# Reading the interface of a minibinder against a DUF7659 protein

The target is a DUF7659 family protein from Thiothrix.

Target sequence: MKSRTEYHESGITAILDKYGAFFAFSQGQYNRNAKTGVEYTSFGSGLLVPKPHAEAVAAELVENSTNAVKQDINENGITAIIKRELSNHEYGYTRDIADTLSVLEPYGVTAQQVQAIADSMDWSDY

Starting minibinder sequence: SLSPEEAEEIQEKIYEESEKVLKKNKGDPKKKRKFLRYLKEQIKKYPEIKSLKDMLEYFKIML

Predicted structure:
């Protein structure tokens, strides 16, 4: 079963390369990636986008995410996706669905739906 | 308290290790999950390095 990010990763990389956008978390990373004379705007989470391309990048990232979510649901079904994300986001350790709900917000799942599936799974190794 | 140079060095080191973990564990969400916990601990340890929260969100996207 593919991870959630495998549905997004190549499209995100392609969009950022197309518009000269990049992630930077330090001044050194910024200096290595930024082009002289280009003004950047922050999209949050360390993402820097050339200001003239901000609207295009935003639109293409939304489309990429929409298609990735649709493909994930089509290939796996929502129940399997919820089980995958519960395991990936530490439910077995924390018994807390908050991280799973956060990453599945675009999928339209409810807290009740996620909790019910978590309750149906075997967490006895935790 | 950390100097700006110390903070940047620490952040760069954490980023490099995080990229290695992501690449090494492609398709293994359980190992990636343990790494995200490590990164949350680094945020608690270095609250003055605000870019670590941005880094956490980046790696959540990549996991």
């Amino acid at each position: 079963m593919k991870s959630r990010t495998e549905y997004h990763e190549s499209g995100i990389t392609a969009i950022l390369d197309k518009y000269g956008a990049f992630f930077a978390f330090s001044q050194g990373q910024y200096n290595r990636n930024a082009k002289t004379g280009v003004e950047y705007t922050s999209f949050g989470s360390g993402l820097l986008v050339p200001k003239p391309h901000a609207e295009a990048v935003a639109a293409e990232l939304v489309e990429n995410s929409t298609n990735a979510v649709k493909q994930d649901i089509n290939e796996n079904g929502i129940t399997a996706i919820i089980k995958r994300e519960l395991s990936n986001h530490e439910y077995g350790y924390t018994r807390d669905i908050a991280d799973t709900l956060s990453v599945l917000e675009p999928y339209g799942v409810t807290a009740q739906q996620v909790q019910a599936i978590a309750d149906s799974m075997d967490w006895s190794d935790y | 308290s950390l100097s700006p140079e110390e903070a940047e060095e620490i952040q760069e080191k954490i980023y490099e290790e995080s990229e290695k973990v992501l690449k090494k564990n492609k398709g293994d969400p359980k190992k990636k999950r343990k790494f995200l916990r490590y990164l949350k601990e680094q945020i608690k340890k270095y609250p003055e390095i605000k870019s670590l929260k941005d880094m956490l969100e980046y790696f959540k996207i990549m996991l």

Every structure and change in binding described here is a computed prediction, not a laboratory measurement.

## Around the target's Phe25

Step 1 edits the binder's Gln11 to Phe, Glu12 to Leu, Lys26 to His and Ser51 to Phe. Gln11 and Ser51 hydrogen-bond to the backbone of target Phe25, Glu12 bonds to target Ser26 and Arg32, and Lys26 grazes target Glu6. Is this variant predicted to bind worse than the start?

Result: Yes, worse, and it cannot be placed reliably on the target. Replacing polar partners with hydrophobic groups may be responsible, though no edit is isolated. The start remains the working design.

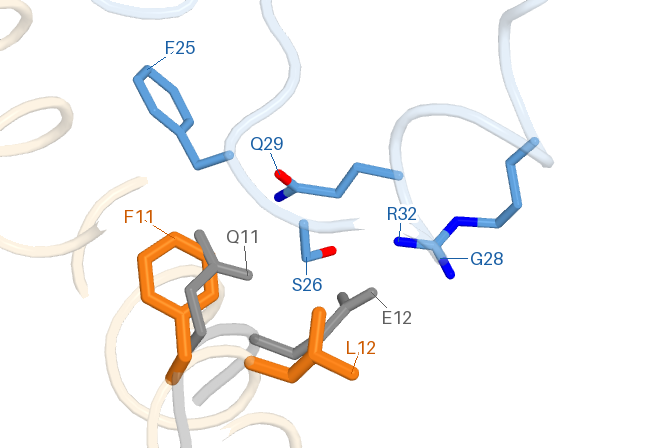
Gln11 to Phe and Glu12 to Leu, with old side chains gray, new ones orange, and target residues including Phe25, Ser26 and Arg32 blue. Each close-up shows one of several predicted models, with close polar atoms joined by dashes; the text follows the consensus of the predictions, so the two can differ.

Step 2 edits Gln11 to Phe, Tyr15 to His, Glu57 to Phe and Tyr58 to Ala. Gln11 and both tyrosines rest against target Phe25, Tyr58 also meets target Phe23, and Glu57 brushes target Ser45. Do these edits strengthen the binder's predicted hold?

Result: No, modelled binding gets far weaker, with no dependable placement. One plausible cause is the loss of aromatic packing around the target's phenylalanines. The edits are dropped.

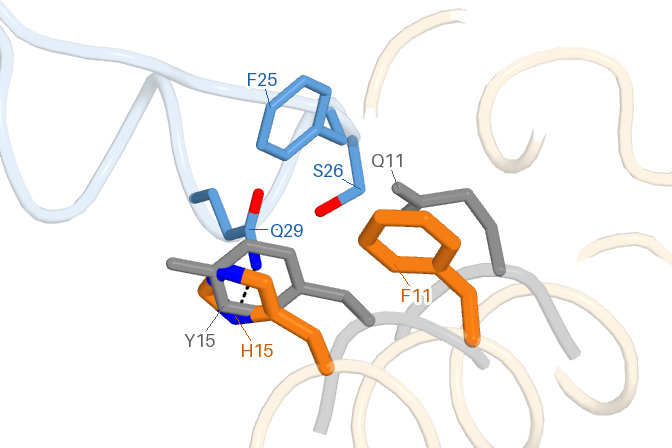
Gln11 to Phe and Tyr15 to His, beside target Phe25, Ser26 and Gln29.

Step 3 edits Gln11 to Tyr, Pro29 to Gly and Glu57 to Arg. Gln11 lies against target Phe25 and Ser26, while Pro29 and Glu57 only skim target Asn88 and Ser45, respectively. What is the likely effect?

Result: A large predicted loss in binding, with the binder's position left uncertain. A ring may be too bulky at position 11, but glycine could also loosen helix 2, and position 57 reverses its charge. None is kept.

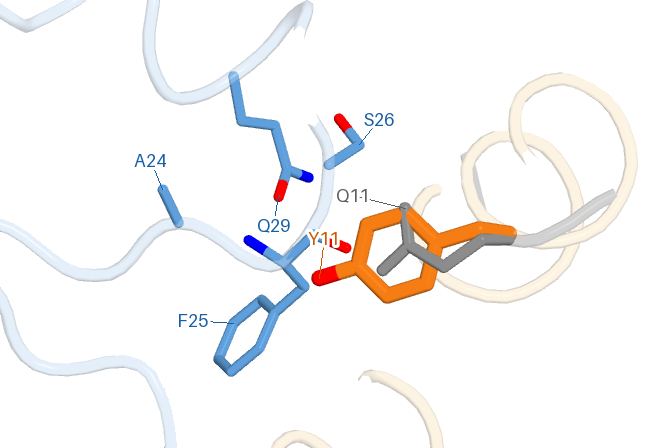
Gln11 to Tyr, overlaid on the earlier design's pose near target Phe25, Ser26 and Gln29.

Step 4 edits Ser51 to Gly in helix 3. The serine presses against target Phe25 and hydrogen-bonds to its backbone. Is predicted binding diminished?

Result: No, it is enhanced, and this variant becomes the working design. Gly51 scarcely reaches target Phe25, but binder Glu8 gains a hydrogen bond to target Ser26, and binder Leu36 and Glu57 settle against target Glu90 and Ser45, respectively. Some packing on target Ser26 and Tyr93 is lost. Removing the side chain may let the whole binder seat more comfortably.

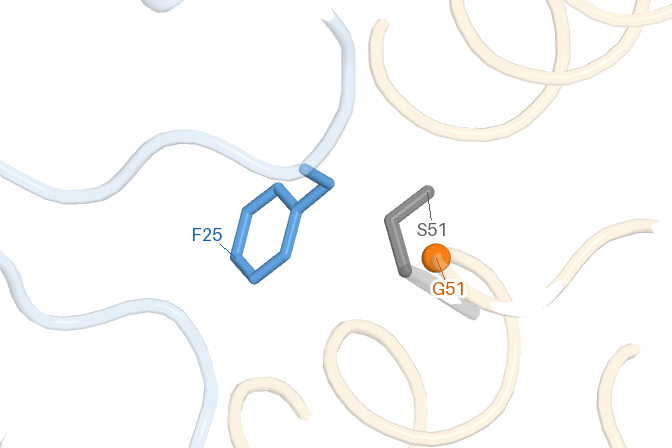
Ser51 to Gly, next to target Phe25.

## The target's Ser26 region and the binder's C-terminal end

Step 5 edits Glu8 to Gly in helix 1. The glutamate hydrogen-bonds to target Ser26 and the backbone of target Gly28. Is the variant expected to bind worse than the working design?

Result: Yes, worse, so Glu8 stays. Gly8 makes no lasting contact, and binder Leu36 leaves target Glu90. A carboxylate suits the exposed backbone amides at the start of a target helix, and glycine probably forfeits that benefit.

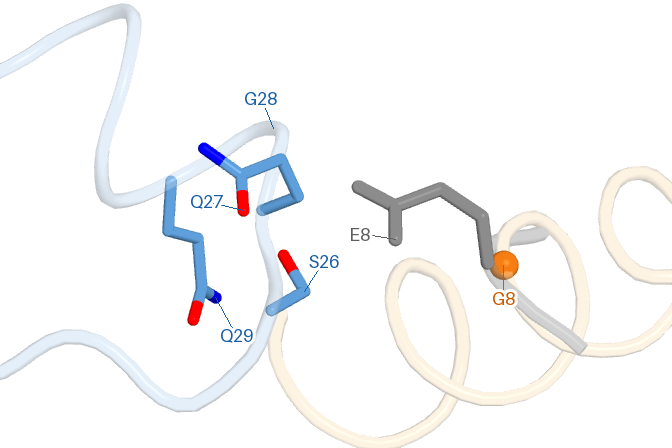
Glu8 to Gly, near target Ser26, Gln27 and Gly28.

Step 6 edits Glu12 to Ile, Arg37 to Val, Glu57 to Ile and Leu63 to Val. Glu12 bonds to target Ser26 and Arg32, and Arg37 forms a salt bridge with target Glu90. Glu57 touches target Ser45, and Leu63 touches target Asn88 and His89. Does this set strengthen the modelled hold?

Result: No, predicted binding stays roughly where it was, and the set is not adopted. The salt bridges disappear, while Ile57 still meets target Ser45 and Val63 target His89. New hydrogen bonds from binder Gln11 to target Ser26 and Gln29 may offset the losses.

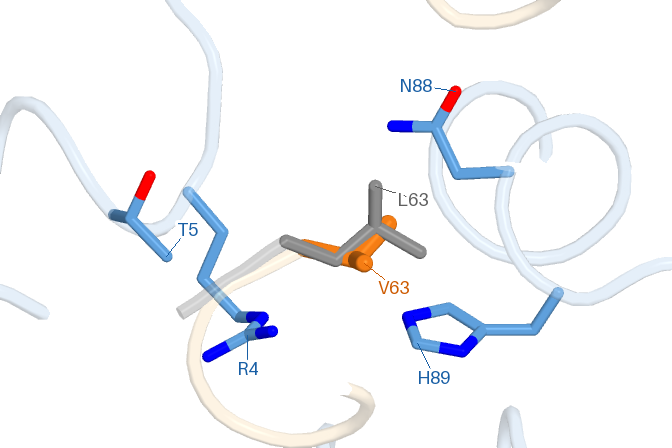
Leu63 to Val, among target Arg4, Thr5, Asn88 and His89.

Step 7 edits Ile61 to Met in helix 3. The isoleucine hydrogen-bonds through its backbone to target Arg4. What effect is expected?

Result: Likely no real change in predicted binding, so Ile61 stays. Met61 keeps the backbone bond and reaches target Phe23, but the added packing brings no clear benefit here.

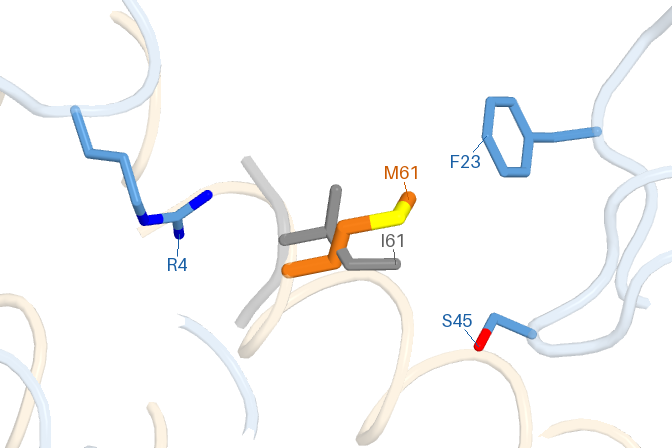
Ile61 to Met, with target Arg4, Phe23 and Ser45.

Step 8 edits Glu8 to Asp, shortening the side chain that bonds to target Ser26 and Gly28. Is computed binding diminished?

Result: Yes, diminished, and the edit is set aside. Asp8 lies against target Ser26 and Gln27 and bonds to the target backbone at Gln27 and Gly28. The hydrogen bond to target Ser26 goes, as does binder Leu36's contact with target Glu90. The shorter reach may shift how this design sits.

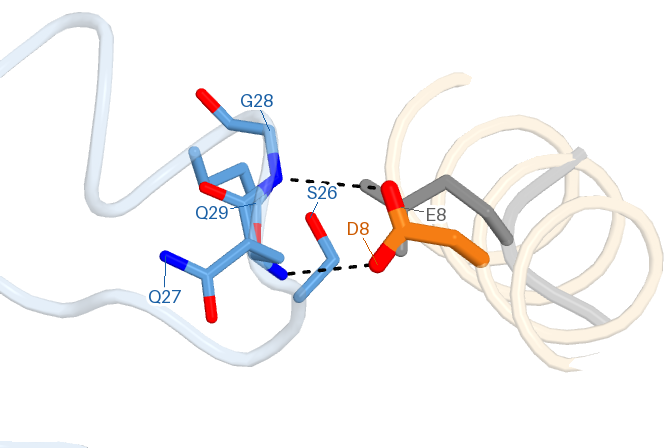
Glu8 to Asp, beside target Ser26, Gln27 and Gly28.

Step 9 edits Gln11 to Ile, Asn25 to Tyr and Leu63 to Met. Gln11 rests on target Ser26, the loop residue Asn25 has no stable partner, and Leu63 meets target Asn88 and His89. Is this variant predicted to bind worse?

Result: No, better, and all three edits enter the working design. Ile11 packs against target Phe25, while binder Tyr25 and the Met63 backbone hydrogen-bond to target Asn88. Binder Arg33 trades target Asn88 for Tyr93 and a salt bridge with Glu90. A compact hydrophobic group plausibly suits target Phe25, but the credit cannot be divided.

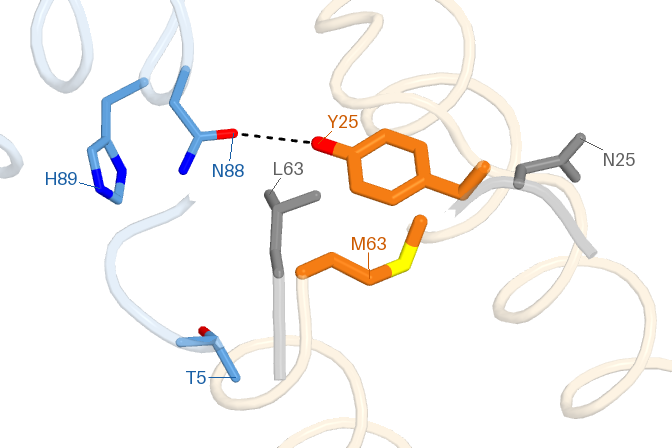
Leu63 to Met and Asn25 to Tyr, near target Thr5, Asn88 and His89.

## Charged and aromatic side chains along the helices

Step 10 edits Glu8 to Arg, Lys24 to Asn, Tyr46 to His and Asp54 to Ala. Glu8 bonds to target Ser26, Gln27 and Gly28, and Asp54 fits against target Phe25, Ser45 and Gly46. The other two have no consistent target contact. Do the edits strengthen the predicted hold?

Result: No, modelled binding is far weaker and no trustworthy arrangement emerges. Arginine cannot accept hydrogen bonds as a carboxylate does, and alanine fills less space, so either could contribute. The set is discarded.

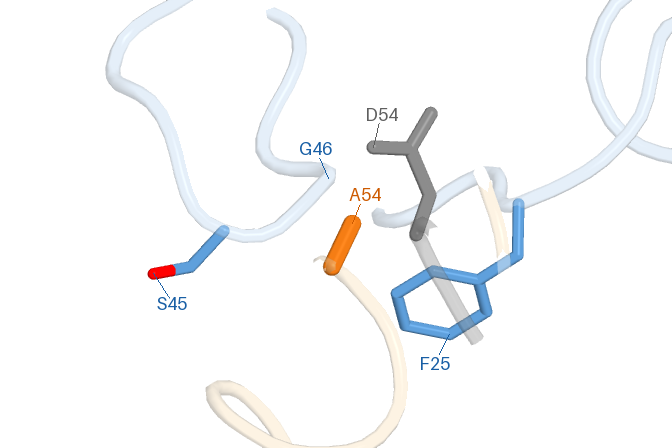
Asp54 to Ala, with target Phe25, Ser45 and Gly46.

Step 11 edits Glu8 to Asp, Tyr15 to Gln, Pro29 to Arg and Asp54 to Glu. Glu8 holds the target's Ser26 to Gly28 stretch, Tyr15 and Asp54 both touch target Phe25, and Pro29 meets target Asn88 and Glu90. What is the likely effect?

Result: A predicted loss in binding, so nothing carries forward. Asp8 forms a salt bridge with target Arg32, Gln15 adds a hydrogen bond to target Gln29, Arg29 moves to target Ser87, and Glu54 lacks the contact with target Gly46. The new polar bonds may not repay the lost ring and position 8's bonds to the target backbone.

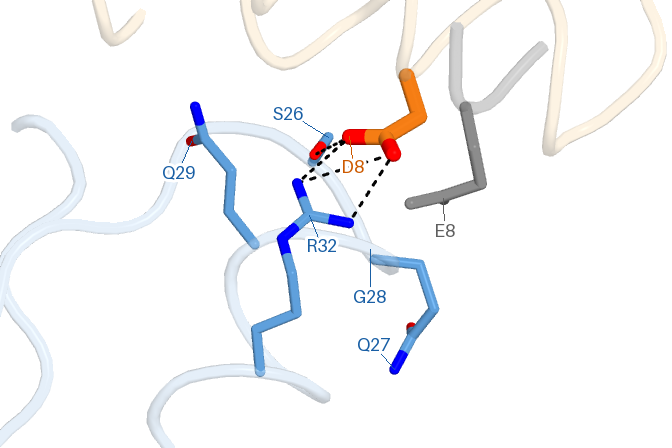
Glu8 to Asp, near target Ser26, Gly28 and Arg32.

Step 12 edits Phe35 to Gln in helix 2, where the phenylalanine makes no persistent target contact. Is predicted binding diminished?

Result: No, it is about the same, and Phe35 is retained. Gln35 also stays clear of the target, which probably explains the tolerance. Other contacts reshuffle, with binder Lys40 gaining a salt bridge to target Asp99 and binder Arg33 losing its bridge to target Glu90.

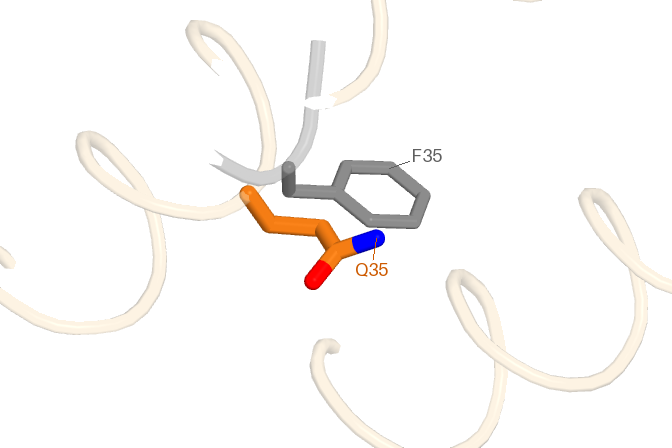
Phe35 to Gln, with no target residue near enough to draw.

Step 13 edits Ile11 to Val, Glu12 to Leu, Lys32 to Arg and Arg33 to Lys. Ile11 touches target Phe25, and Glu12 bonds to target Ser26 and Arg32. Lys32 grazes target Asn88 and His89, while Arg33 pairs with target Glu90. Is the variant expected to bind worse?

Result: Yes, worse, and it is dropped. The binder's new Arg32 hydrogen-bonds to target Asn88 and His89, and Val11 still meets target Phe25. Leu12 and Lys33 stay in contact but form no salt bridges, and binder Glu8 loses target Gln27. These losses may add up, though step 6 tolerates losing similar bridges.

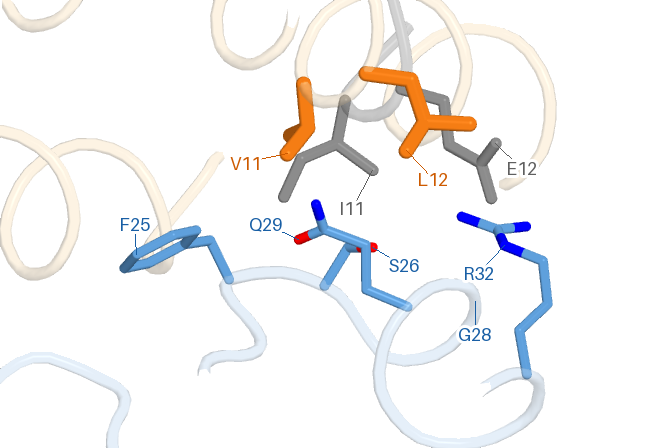
Glu12 to Leu and Ile11 to Val, beside target Phe25, Ser26, Gln29 and Arg32.

Step 14 edits Tyr15 to Met in helix 1. The tyrosine lies against target Phe25. Does this strengthen the computed hold?

Result: No, predicted binding gets weaker, so Tyr15 stays. Met15 still touches target Phe25, but binder Glu8 loses its packing on target Ser26 and its contacts with target Gln27. A broad, rigid ring may position helix 1 better than a flexible chain does.

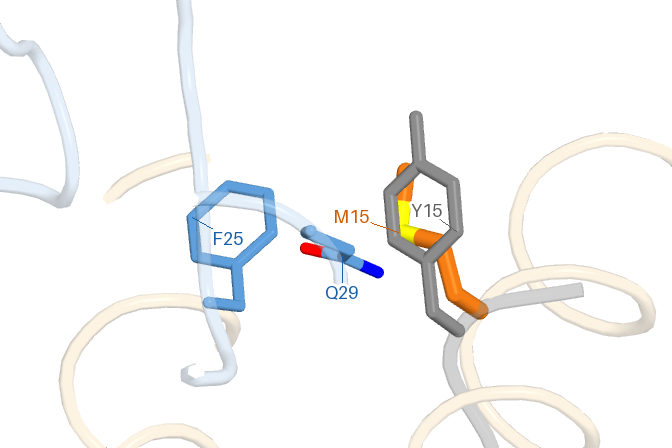
Tyr15 to Met, with target Phe25 and Gln29.

## Helix 3 and its neighbours

Step 15 edits Ile61 to Met, now in a working design that carries the step 9 edits. Here the isoleucine's backbone hydrogen-bonds to target Thr5. What effect is expected?

Result: A predicted gain in binding, and Met61 joins the working design. Its long, flexible side chain reaches the ring of target Phe23. The same contact appears in step 7 without a gain, so it does not explain the difference alone, and its value seems to depend on the surrounding sequence.

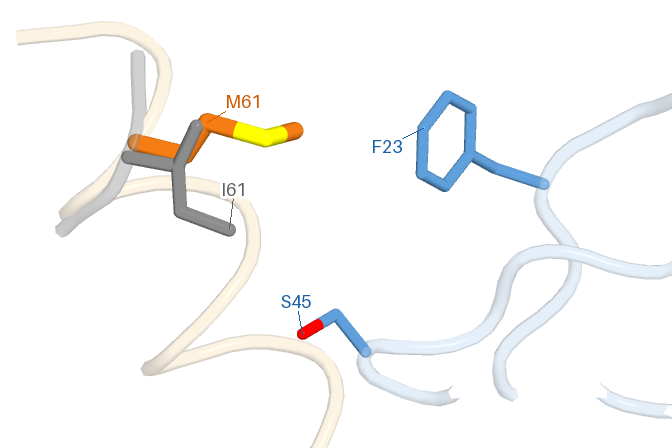
Ile61 to Met, near target Phe23 and Ser45.

Step 16 edits Glu12 to Lys, Arg33 to Glu, Met55 to Arg and Glu57 to Lys. Glu12 and Arg33 form salt bridges with target Arg32 and Glu90, respectively. Met55 rests on target Phe25, and Glu57 on target Ser45. Is modelled binding diminished?

Result: Yes, greatly, and the binder has no reliable position. The reversals at 12 and 33 would bring like charges together, and Arg55 puts a charge into a hydrophobic contact. Any of these could contribute, and none is kept.

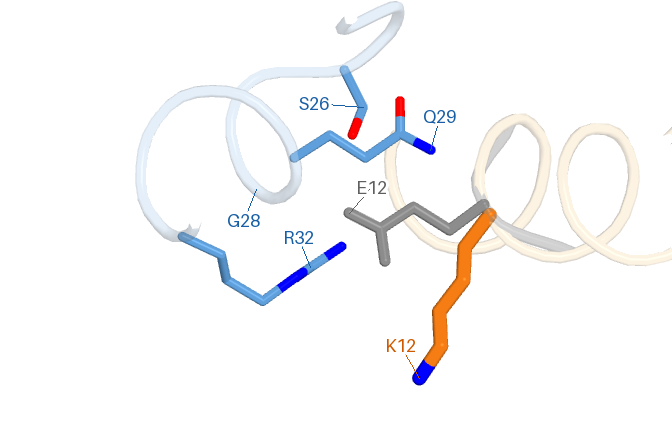
Glu12 to Lys, overlaid on the earlier design's pose beside target Ser26, Gln29 and Arg32.

Step 17 edits Glu8 to Asp, Gly27 to Asn, Leu36 to Tyr and Met55 to Leu. Glu8 bonds to the target backbone at Gln27 and Gly28, and Met55 touches target Phe25. Binder Gly27 and Leu36 have no regular target partner. Is this variant predicted to bind worse?

Result: No, better, and all four edits are kept. Tyr36 packs against target Asp99 and hydrogen-bonds to it, and binder Arg37 gains a salt bridge with target Glu90. Asp8 retains the bond to target Gly28, Leu55 stays on target Phe25, and Asn27 remains free. Since Asp8 alone is unfavorable in step 8, the gain may come from its companions, perhaps Tyr36.

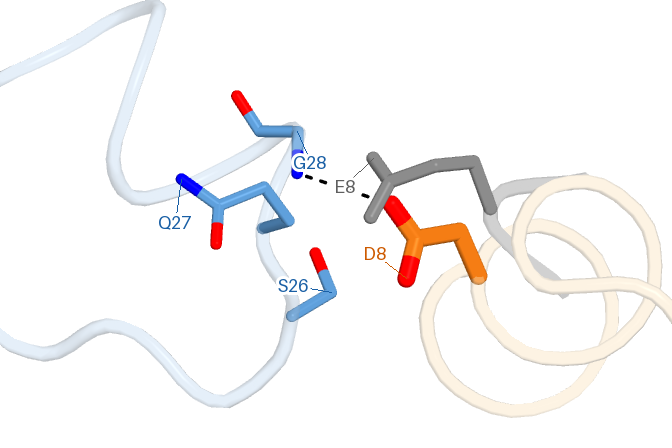
Glu8 to Asp, with target Ser26, Gln27 and Gly28.

## The whole interface

The step 17 design is the best overall, with a confidently modelled interface and far better predicted binding than the start. It carries Asp8, Ile11, Tyr25, Asn27, Tyr36, Gly51, Leu55, Met61 and Met63.

Final sequence: SLSPEEADEIIEKIYEESEKVLKKYKNDPKKKRKFYRYLKEQIKKYPEIKGLKDLLEYFKMMM

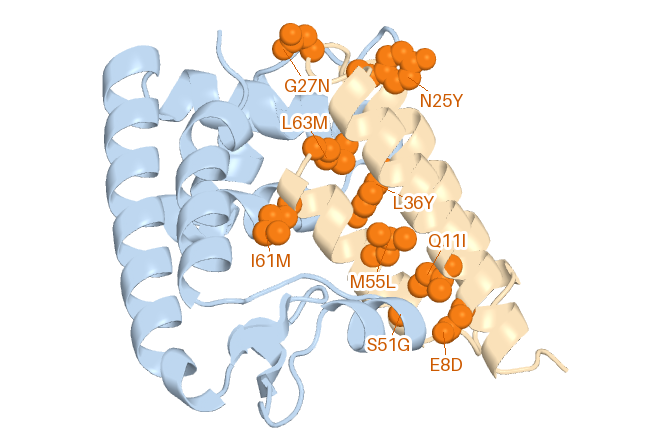
The final complex, with the target pale blue, the binder pale orange and side chains that differ from the start as orange spheres.

The predictions favor a binder that covers the target's Phe25 and Phe23 with aliphatic side chains at 11 and 55, tyrosines at 15 and 58, and methionines at 61 and 62. Binder Asp54 sits alongside, and glycine is preferred to serine at 51. Single edits support Tyr15, Gly51 and, in one background, Met61, while the rest is inferred from contacts and combined edits.

Around that patch, they favor an acid at binder position 8 for the target backbone near Gly28, with glutamate ahead of aspartate when compared directly. The best design also matches Glu12 to target Arg32, Arg33 and Arg37 to target Glu90, and Tyr36 and Lys60 to target Asp99, although not every salt bridge appears essential.

The predictions argue against removing the acid at 8 or the ring at 15. On the less direct evidence of combined edits, they also disfavor aromatic rings at 11, alanine at 54 or 58, a charge at 55, and charge reversals at 8, 12, 33 or 57.